Single swaps in a nanobody against an HTH arsR-type protein

The target was an HTH arsR-type domain-containing protein from Thermoprotei.

Target sequence: MHFIDMLLKKPTTFRILKALLRNPEIEMTKYALKKQTGIEHIKSSLKTLVSLGLISEIRYGRASKYKVNLDDYRVKAIKDFFEKTSYLDG

Starting nanobody, numbered sequentially along the chain: QVQLQESGGGLVQAGGSLRLSCAASAASISSYDMGWYRQAPGKERAAAAAAIGYGGGAAADSVKGRFTISRDNAKNTVYLQMNSLKPEDTAVYYCAADDIRDDDLFYWGQGTQVTVSS

The predicted pose of the binder on its target:
């Protein structure tokens, strides 16, 4: 299955990518992402994004932080699309 | 409490393959999102471990199609198949169980060392 179709099956993945791409150099906790995106059940979408390699997860003891992989060609394409469509501004 | 024991690590030449196993006891792996993490040597200030992936088959993208996660529910075991190994894959590899229903319940094993020589 194409990675775009995998994202479309879990559309909150786009909202997570939006949040991370607004501050791509910052690692964010699950709690911070839930607060910023308003997503109640974020865990499944985070795991999909990690497994696709679009975001990185670093575990520090009992908590993880997440960061978008700006070097990934798919992330670069998504970032460009979000910028050209003004999705990061909203 | 699920208990996890990794095995199958060791020394391997670049280009080689290894299969890591994660035997679970005291609980069924079906109650968890099973995943793999790795911690590279020498750089870590806070014992941070990077996620490789979760579930069956999905790890391939996080390591550019070289690694595959699978499971055998009958043996209560999760695997990490590692192909085309590179020196930068040298790390301690951890199997992890993330409770599907409880955001706070996360378990991982003691880890297994993988060393890839050039």
């Amino acid at each position: 299955m194409h990675f775009i179709d995998m994202l479309l099956k879990k559309p909150t993945t786009f909202r997570i990518l939006k949040a991370l791409l607004r501050n791509p150099e910052i690692e964010m906790t699950k709690y911070a992402l839930k607060k910023q995106t308003g997503i109640e059940h974020i865990k499944s979408s985070l795991k999909t994004l990690v497994s696709l390699g679009l975001i990185s997860e670093i575990r520090y003891g009992r908590a993880s932080k997440y960061k978008v992989n700006l070097d990934d060609y798919r992330v670069k394409a998504i970032k460009d699309f979000f910028e050209k469509t003004s999705y990061l501004d909203g | 409490q699920v208990q996890l024991q990794e095995s199958g690590g060791g020394l391997v030449q670049a280009g080689g393959s290894l299969r890591l196993s994660c035997a679970a006891s005291a609980a069924s792996i079906s109650s968890y999102d099973m995943g793999w993490y790795r911690q590279a040597p020498g750089k870590e200030r806070a014992a941070a471990a990077a996620a490789i992936g979760y579930g069956g088959g999905a790890a391939a993208d996080s390591v550019k199609g070289r690694f595959t996660i699978s499971r055998d529910n009958a043996k209560n075991t999760v695997y990490l198949q590692m192909n085309s190994l590179k020196p930068e894959d040298t790390a301690v590899y951890y199997c992890a169980a993330d409770d599907i229903r409880d955001d706070d319940l996360f378990y991982w094993g003691q880890g297994t060392q993988v060393t890839v020589s050039s």

All structures and outcomes here were computed, and none was measured in an assay.

1. D103N in CDR3. Predicted outcome: gain of affinity. The binder's Asp103 had formed salt bridges with target Lys30 and Lys43, whereas neutral Asn103 made a backbone hydrogen bond to Lys43. Nearby, the binder's Arg101 gained a backbone hydrogen bond to Lys43, and its Asp104 took up a salt bridge with Lys30. Removing one charge from a very acidic loop may have let it settle better against these lysines. The variant became the parent.

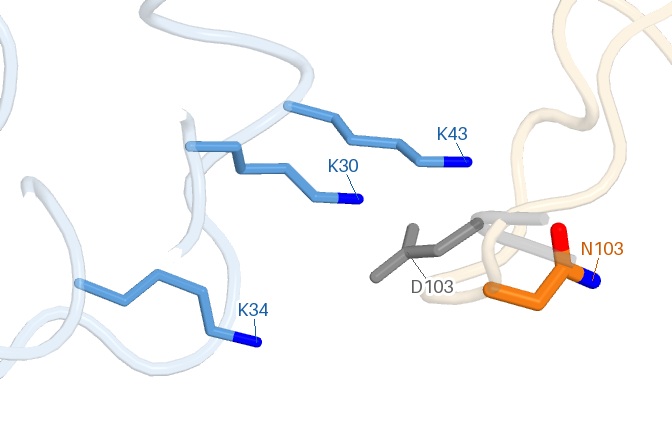
D103N near target Lys30, Lys34 and Lys43, with the old side chain gray, the new one orange and target residues blue. Each close-up shows one of several predicted models, with close polar atoms joined by dashes; the text follows the consensus of the predictions, so the two can differ.

2. Y54M in CDR2 sent predicted binding sharply downward. The parent's Tyr54 lay against Lys47 and Val50 on a target helix, made a backbone hydrogen bond to Ser51 and hydrogen-bonded to Glu57 on a strand. With methionine, the complex could not be modelled reliably. A flexible chain with no ring or hydrogen-bond donor probably could not span helix and strand in the same way. The parent was kept.

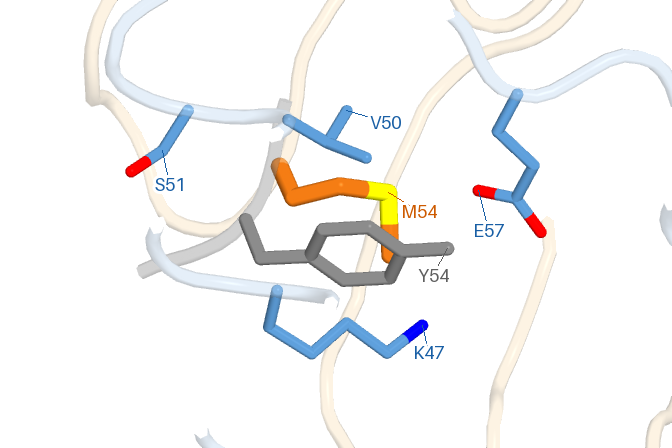
Y54M with target Lys47, Val50, Ser51 and Glu57.

3. With Y54L, the modelled complex seemed far more loosely bound. No dependable binding arrangement emerged, and the swap was dropped. Leucine is hydrophobic, but it lacks tyrosine's flat face and has no polar group to offer target Glu57, which suggested that hydrophobicity alone was not enough here.

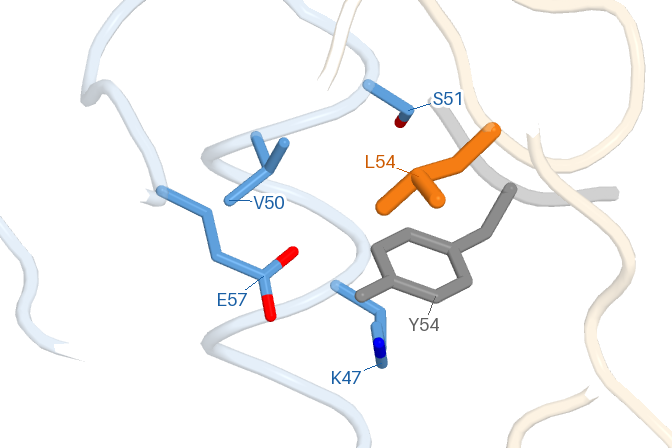
Y54L beside target Lys47, Val50, Ser51 and Glu57.

4. The F106R variant's predicted affinity decreased. Phe106, in CDR3, had rested on target Arg59. Arginine kept that contact and added a salt bridge with target Glu57, but it also brought a positive charge close to Arg59. The repulsion, along with the loss of an aromatic ring suited to stacking on arginine, probably outweighed the new bridge. Phe106 stayed.

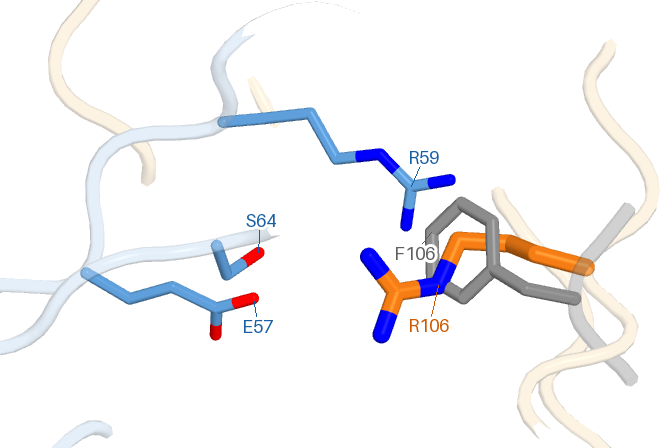
F106R with target Glu57, Arg59 and Ser64.

5. In silico, A51P lowered affinity greatly. Ala51, in CDR2, had packed against target Glu57 and shared a backbone-to-backbone hydrogen bond with it. Proline still touched Glu57, but the bond disappeared, as did binder Tyr54's backbone bond to Ser51 and binder Asp98's packing on Lys47. Proline has no amide hydrogen and restricts the backbone, so it likely spoiled the pairing with the target strand. The swap was not kept.

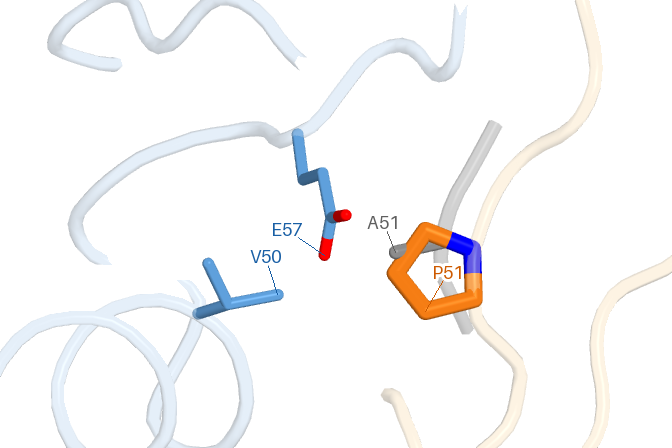
A51P beside target Val50 and Glu57.

6. Y54T. Predicted outcome: large loss of affinity. The variant could not be placed on the target with any certainty. Threonine has a hydroxyl, as tyrosine does, but was presumably too short to reach target Glu57 or cover Lys47 and Val50. The parent stood.

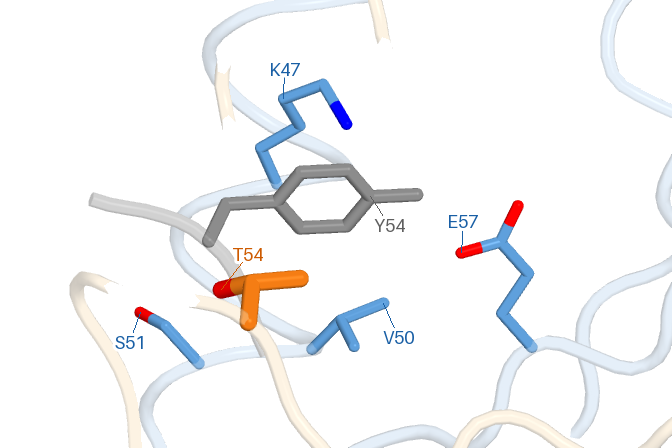
Y54T with target Lys47, Val50, Ser51 and Glu57.

7. D104L in CDR3 moved predicted binding steeply downward. The binder's Asp104 had held the salt bridge with target Lys30 since the first variant, and leucine found no lasting contact with the target. With position 103 already neutral, this carboxylate may have been the loop's main hold on Lys30. Asp104 was retained.

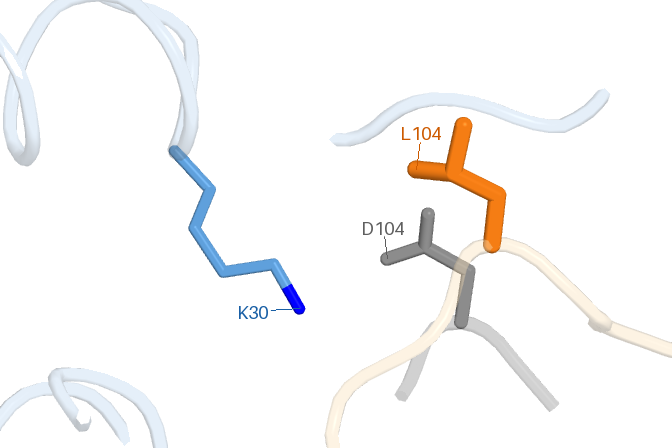
D104L near target Lys30.

8. With A59S in CDR2, the modelled complex seemed about as tightly bound as before. The binder's Ala59 had only grazed target Ser51, and serine made no consistent contact. A small change at the rim of the interface apparently had little to gain or lose, and it was not carried forward.

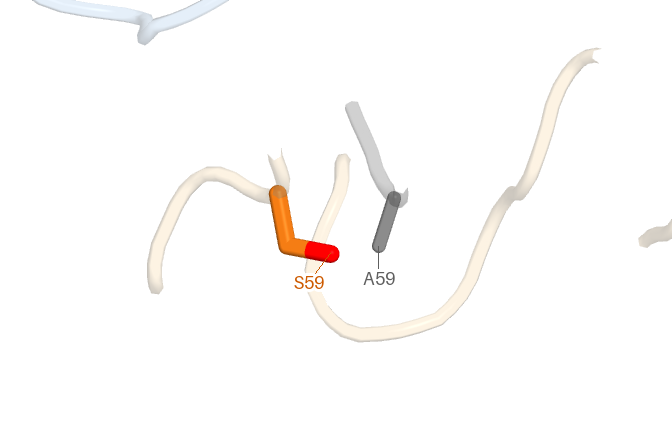
A59S, with no target residue close enough to be drawn.

9. The D99W variant's predicted affinity was roughly maintained. Asp99, in CDR3, had made a backbone hydrogen bond to target Lys43, and tryptophan made the same bond. Since so different a side chain changed so little, this position seemed to contribute through its main chain. The parent was unchanged.

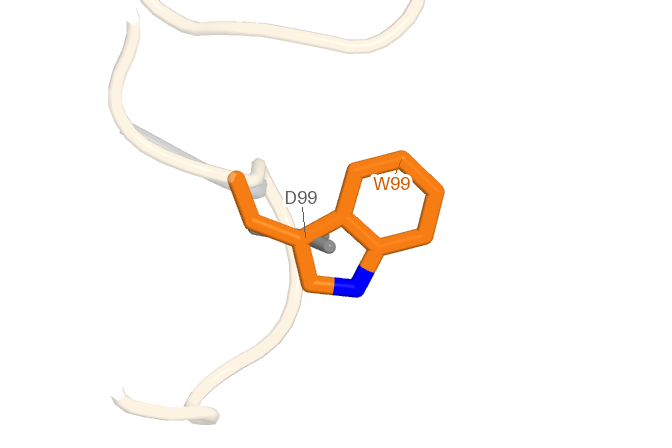
D99W, with no target residue near enough to be shown.

10. In silico, G53R in CDR2 cut affinity severely. Gly53 had only brushed target Ser51, yet the arginine variant gave no trustworthy model of the complex. The loop may have needed glycine's small size or backbone freedom next to Tyr54, and a positive charge was probably unwelcome on this lysine-rich face. The swap was discarded.

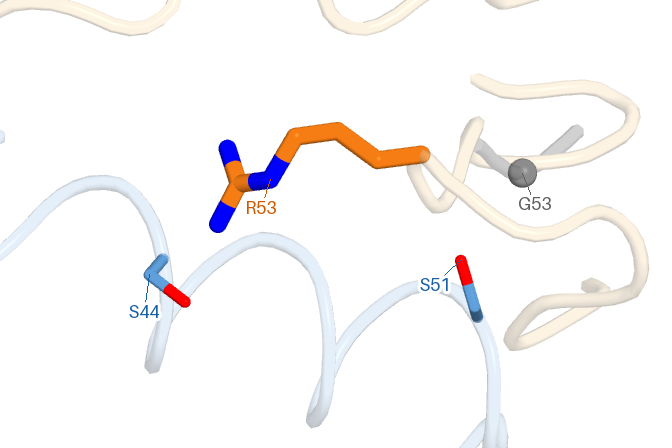
G53R, with the variant laid onto the parent's pose, near target Ser44 and Ser51.

11. D33P in CDR1. Predicted outcome: large loss of affinity. The binder's Asp33 had packed against target Lys47 and formed a salt bridge with it. The proline variant had no reliable placement, so the cause could not be read from its contacts. One possibility was that proline distorted the backbone where CDR1 joins the framework. The parent was kept.

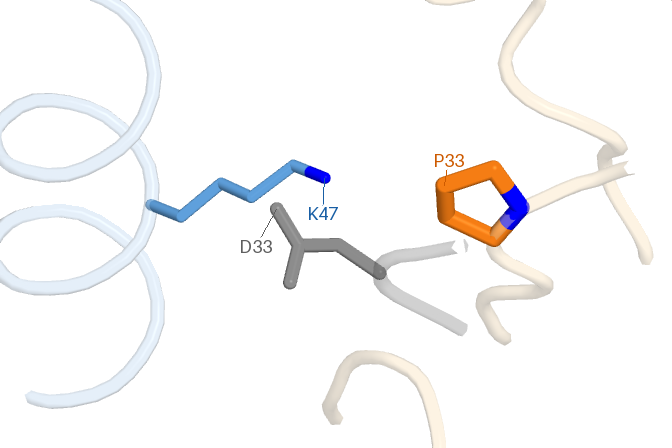
D33P beside target Lys47.

12. Y54W shifted predicted binding upward. Tryptophan preserved everything tyrosine had done: packing on target Lys47 and Val50, the backbone hydrogen bond to Ser51 and the hydrogen bond to Glu57. The binder's Asp98 also gained packing against Lys43. The indole offers a broader flat face while still carrying a donor. Together with the methionine, leucine and threonine variants, this pointed to a site suited to a large aromatic that can hydrogen-bond. The variant, now carrying D103N and Y54W, became the parent.

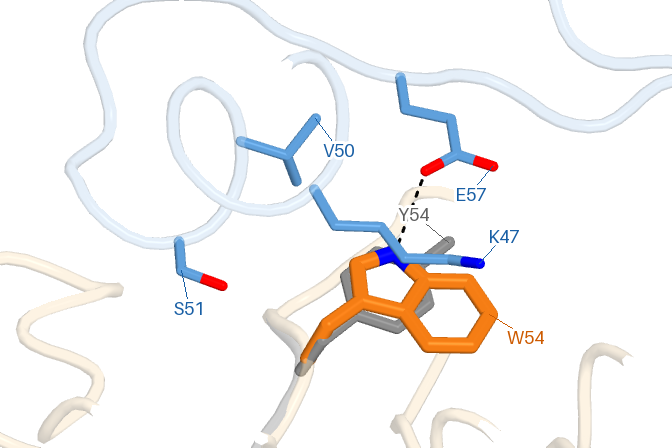
Y54W against target Lys47, Val50, Ser51 and Glu57.

13. With D102N in CDR3, the modelled complex seemed much more loosely bound. The parent's Asp102 had formed a salt bridge with target Lys34, while asparagine held no steady contact. Binder Trp54 also lost its packing on Val50, and Arg101 its backbone bond to Lys43. As the two side chains are nearly the same size, the charge was likely what mattered here, although the same swap had helped at 103. Asp102 stayed.

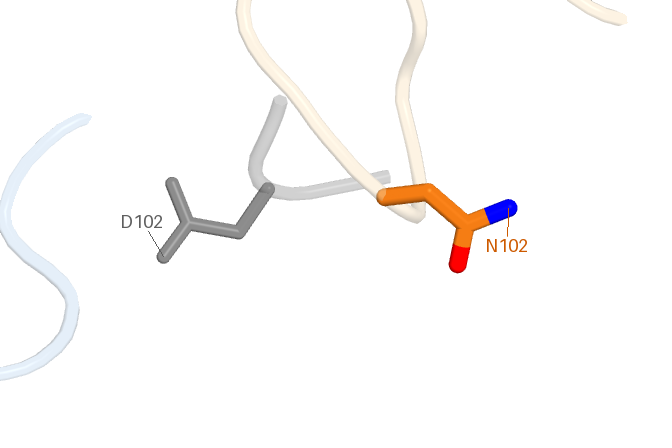
D102N, with the old binder laid onto the new pose and no target residue close enough to be drawn.

14. The D33Y variant's predicted affinity increased. Aspartate had touched only target Lys47. Tyrosine gave up that salt bridge but packed along Lys43, Ser44 and Lys47, and the binder's Asn103 gained a backbone hydrogen bond to Lys30. A ring lying over the lysines' hydrocarbon stems was apparently worth more than the ion pair, perhaps because binder Asp98 already paired with both charges. This variant became the parent.

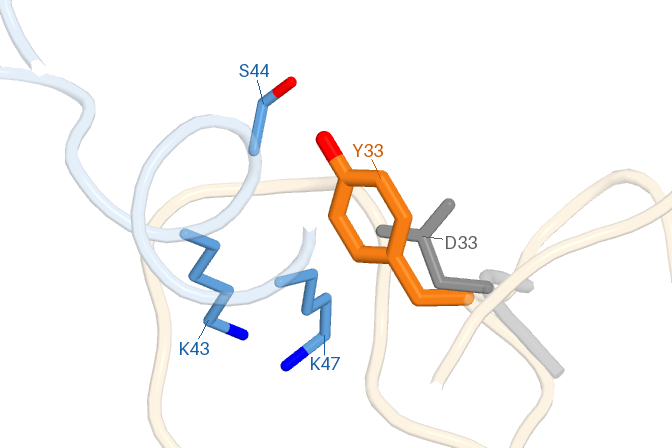
D33Y against target Lys43, Ser44 and Lys47.

15. In silico, G53N lowered affinity. In this parent, Gly53 lightly touched target Val50 and Ser51, and asparagine kept only the faint contact with Ser51. So small a difference in contacts did not explain the loss well, though the side chain may have crowded the turn that positions Trp54. The swap was dropped.

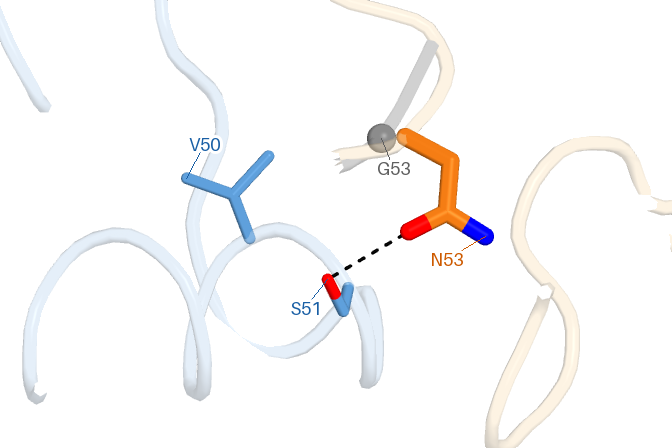
G53N near target Val50 and Ser51.

16. G53P. Predicted outcome: loss of affinity. Proline made no stable target contact, and the nanobody shifted. In its framework, Tyr37 lost its packing on target Arg59, Ala48 left Tyr60 and Ala49 lost its backbone pairing with Arg59. Instead, binder Glu44 packed on Ile58 and Tyr60, and binder Arg45 paired with the backbone of Arg59. A stiffened CDR2 may have forced this less favorable fit along the strand. The parent stood.

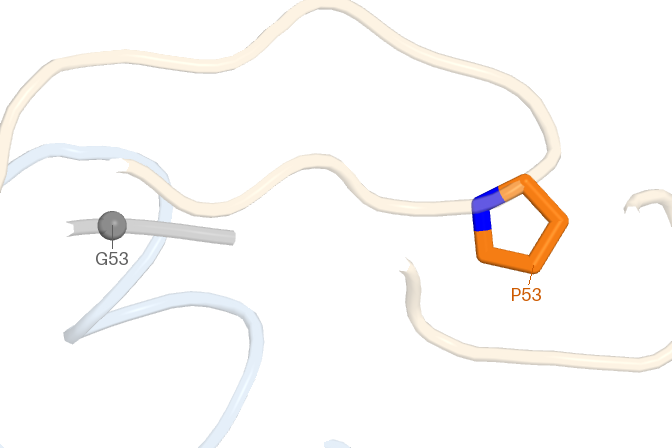
G53P, with the old binder laid onto the new pose and no target residue close enough to be drawn.

17. G53A took predicted binding downward. Alanine grazed target Ser51 but lost glycine's light contact with Val50. Even a methyl group was costly, which suggested, along with the arginine, asparagine and proline variants, that this position needed glycine's lack of bulk or its backbone freedom. Gly53 was retained.

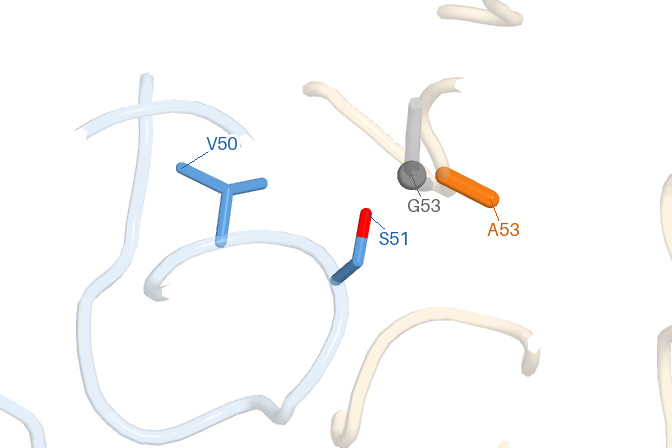
G53A near target Val50 and Ser51.

The best design carried D103N, Y54W and D33Y. It was predicted to bind far better than the starting nanobody, with a confidently modelled interface.

Final sequence: QVQLQESGGGLVQAGGSLRLSCAASAASISSYYMGWYRQAPGKERAAAAAAIGWGGGAAADSVKGRFTISRDNAKNTVYLQMNSLKPEDTAVYYCAADDIRDNDLFYWGQGTQVTVSS

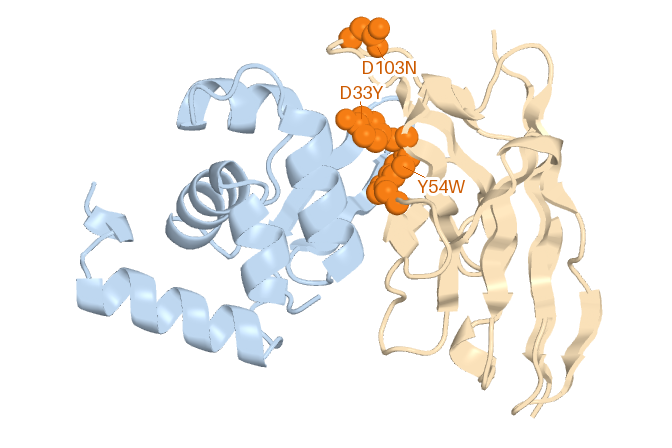
The whole final complex, with the target pale blue, the binder pale orange and the side chains that differ from the start as orange spheres.

Against this target, the predictions favored aromatic rings on the helix running from Lys43 to Ser51. These were tyrosine at binder position 33, over Lys43, Ser44 and Lys47, and a large aromatic with a donor at 54, preferably tryptophan, covering Lys47 and Val50 while bonding to Glu57. They also favored well-placed acids in CDR3: Asp102 for target Lys34 and Asp104 for Lys30, alongside Asp98, which paired with Lys43 and Lys47 but was never varied. Position 103 did better as neutral asparagine, while binder positions 59 and 99 tolerated the swaps tried.

Along the target strand, the favored design paired the backbones of binder Ala49 and Ala51 with Arg59 and Glu57. It also set binder Tyr37, Phe106 and Trp108 against Arg59, and Ala48 against Tyr60. The predictions argued against proline at 33 or 51, any tested replacement of Gly53, non-aromatic residues at 54, loss of the charge at 102 or 104, and a positive charge at 106 beside target Arg59.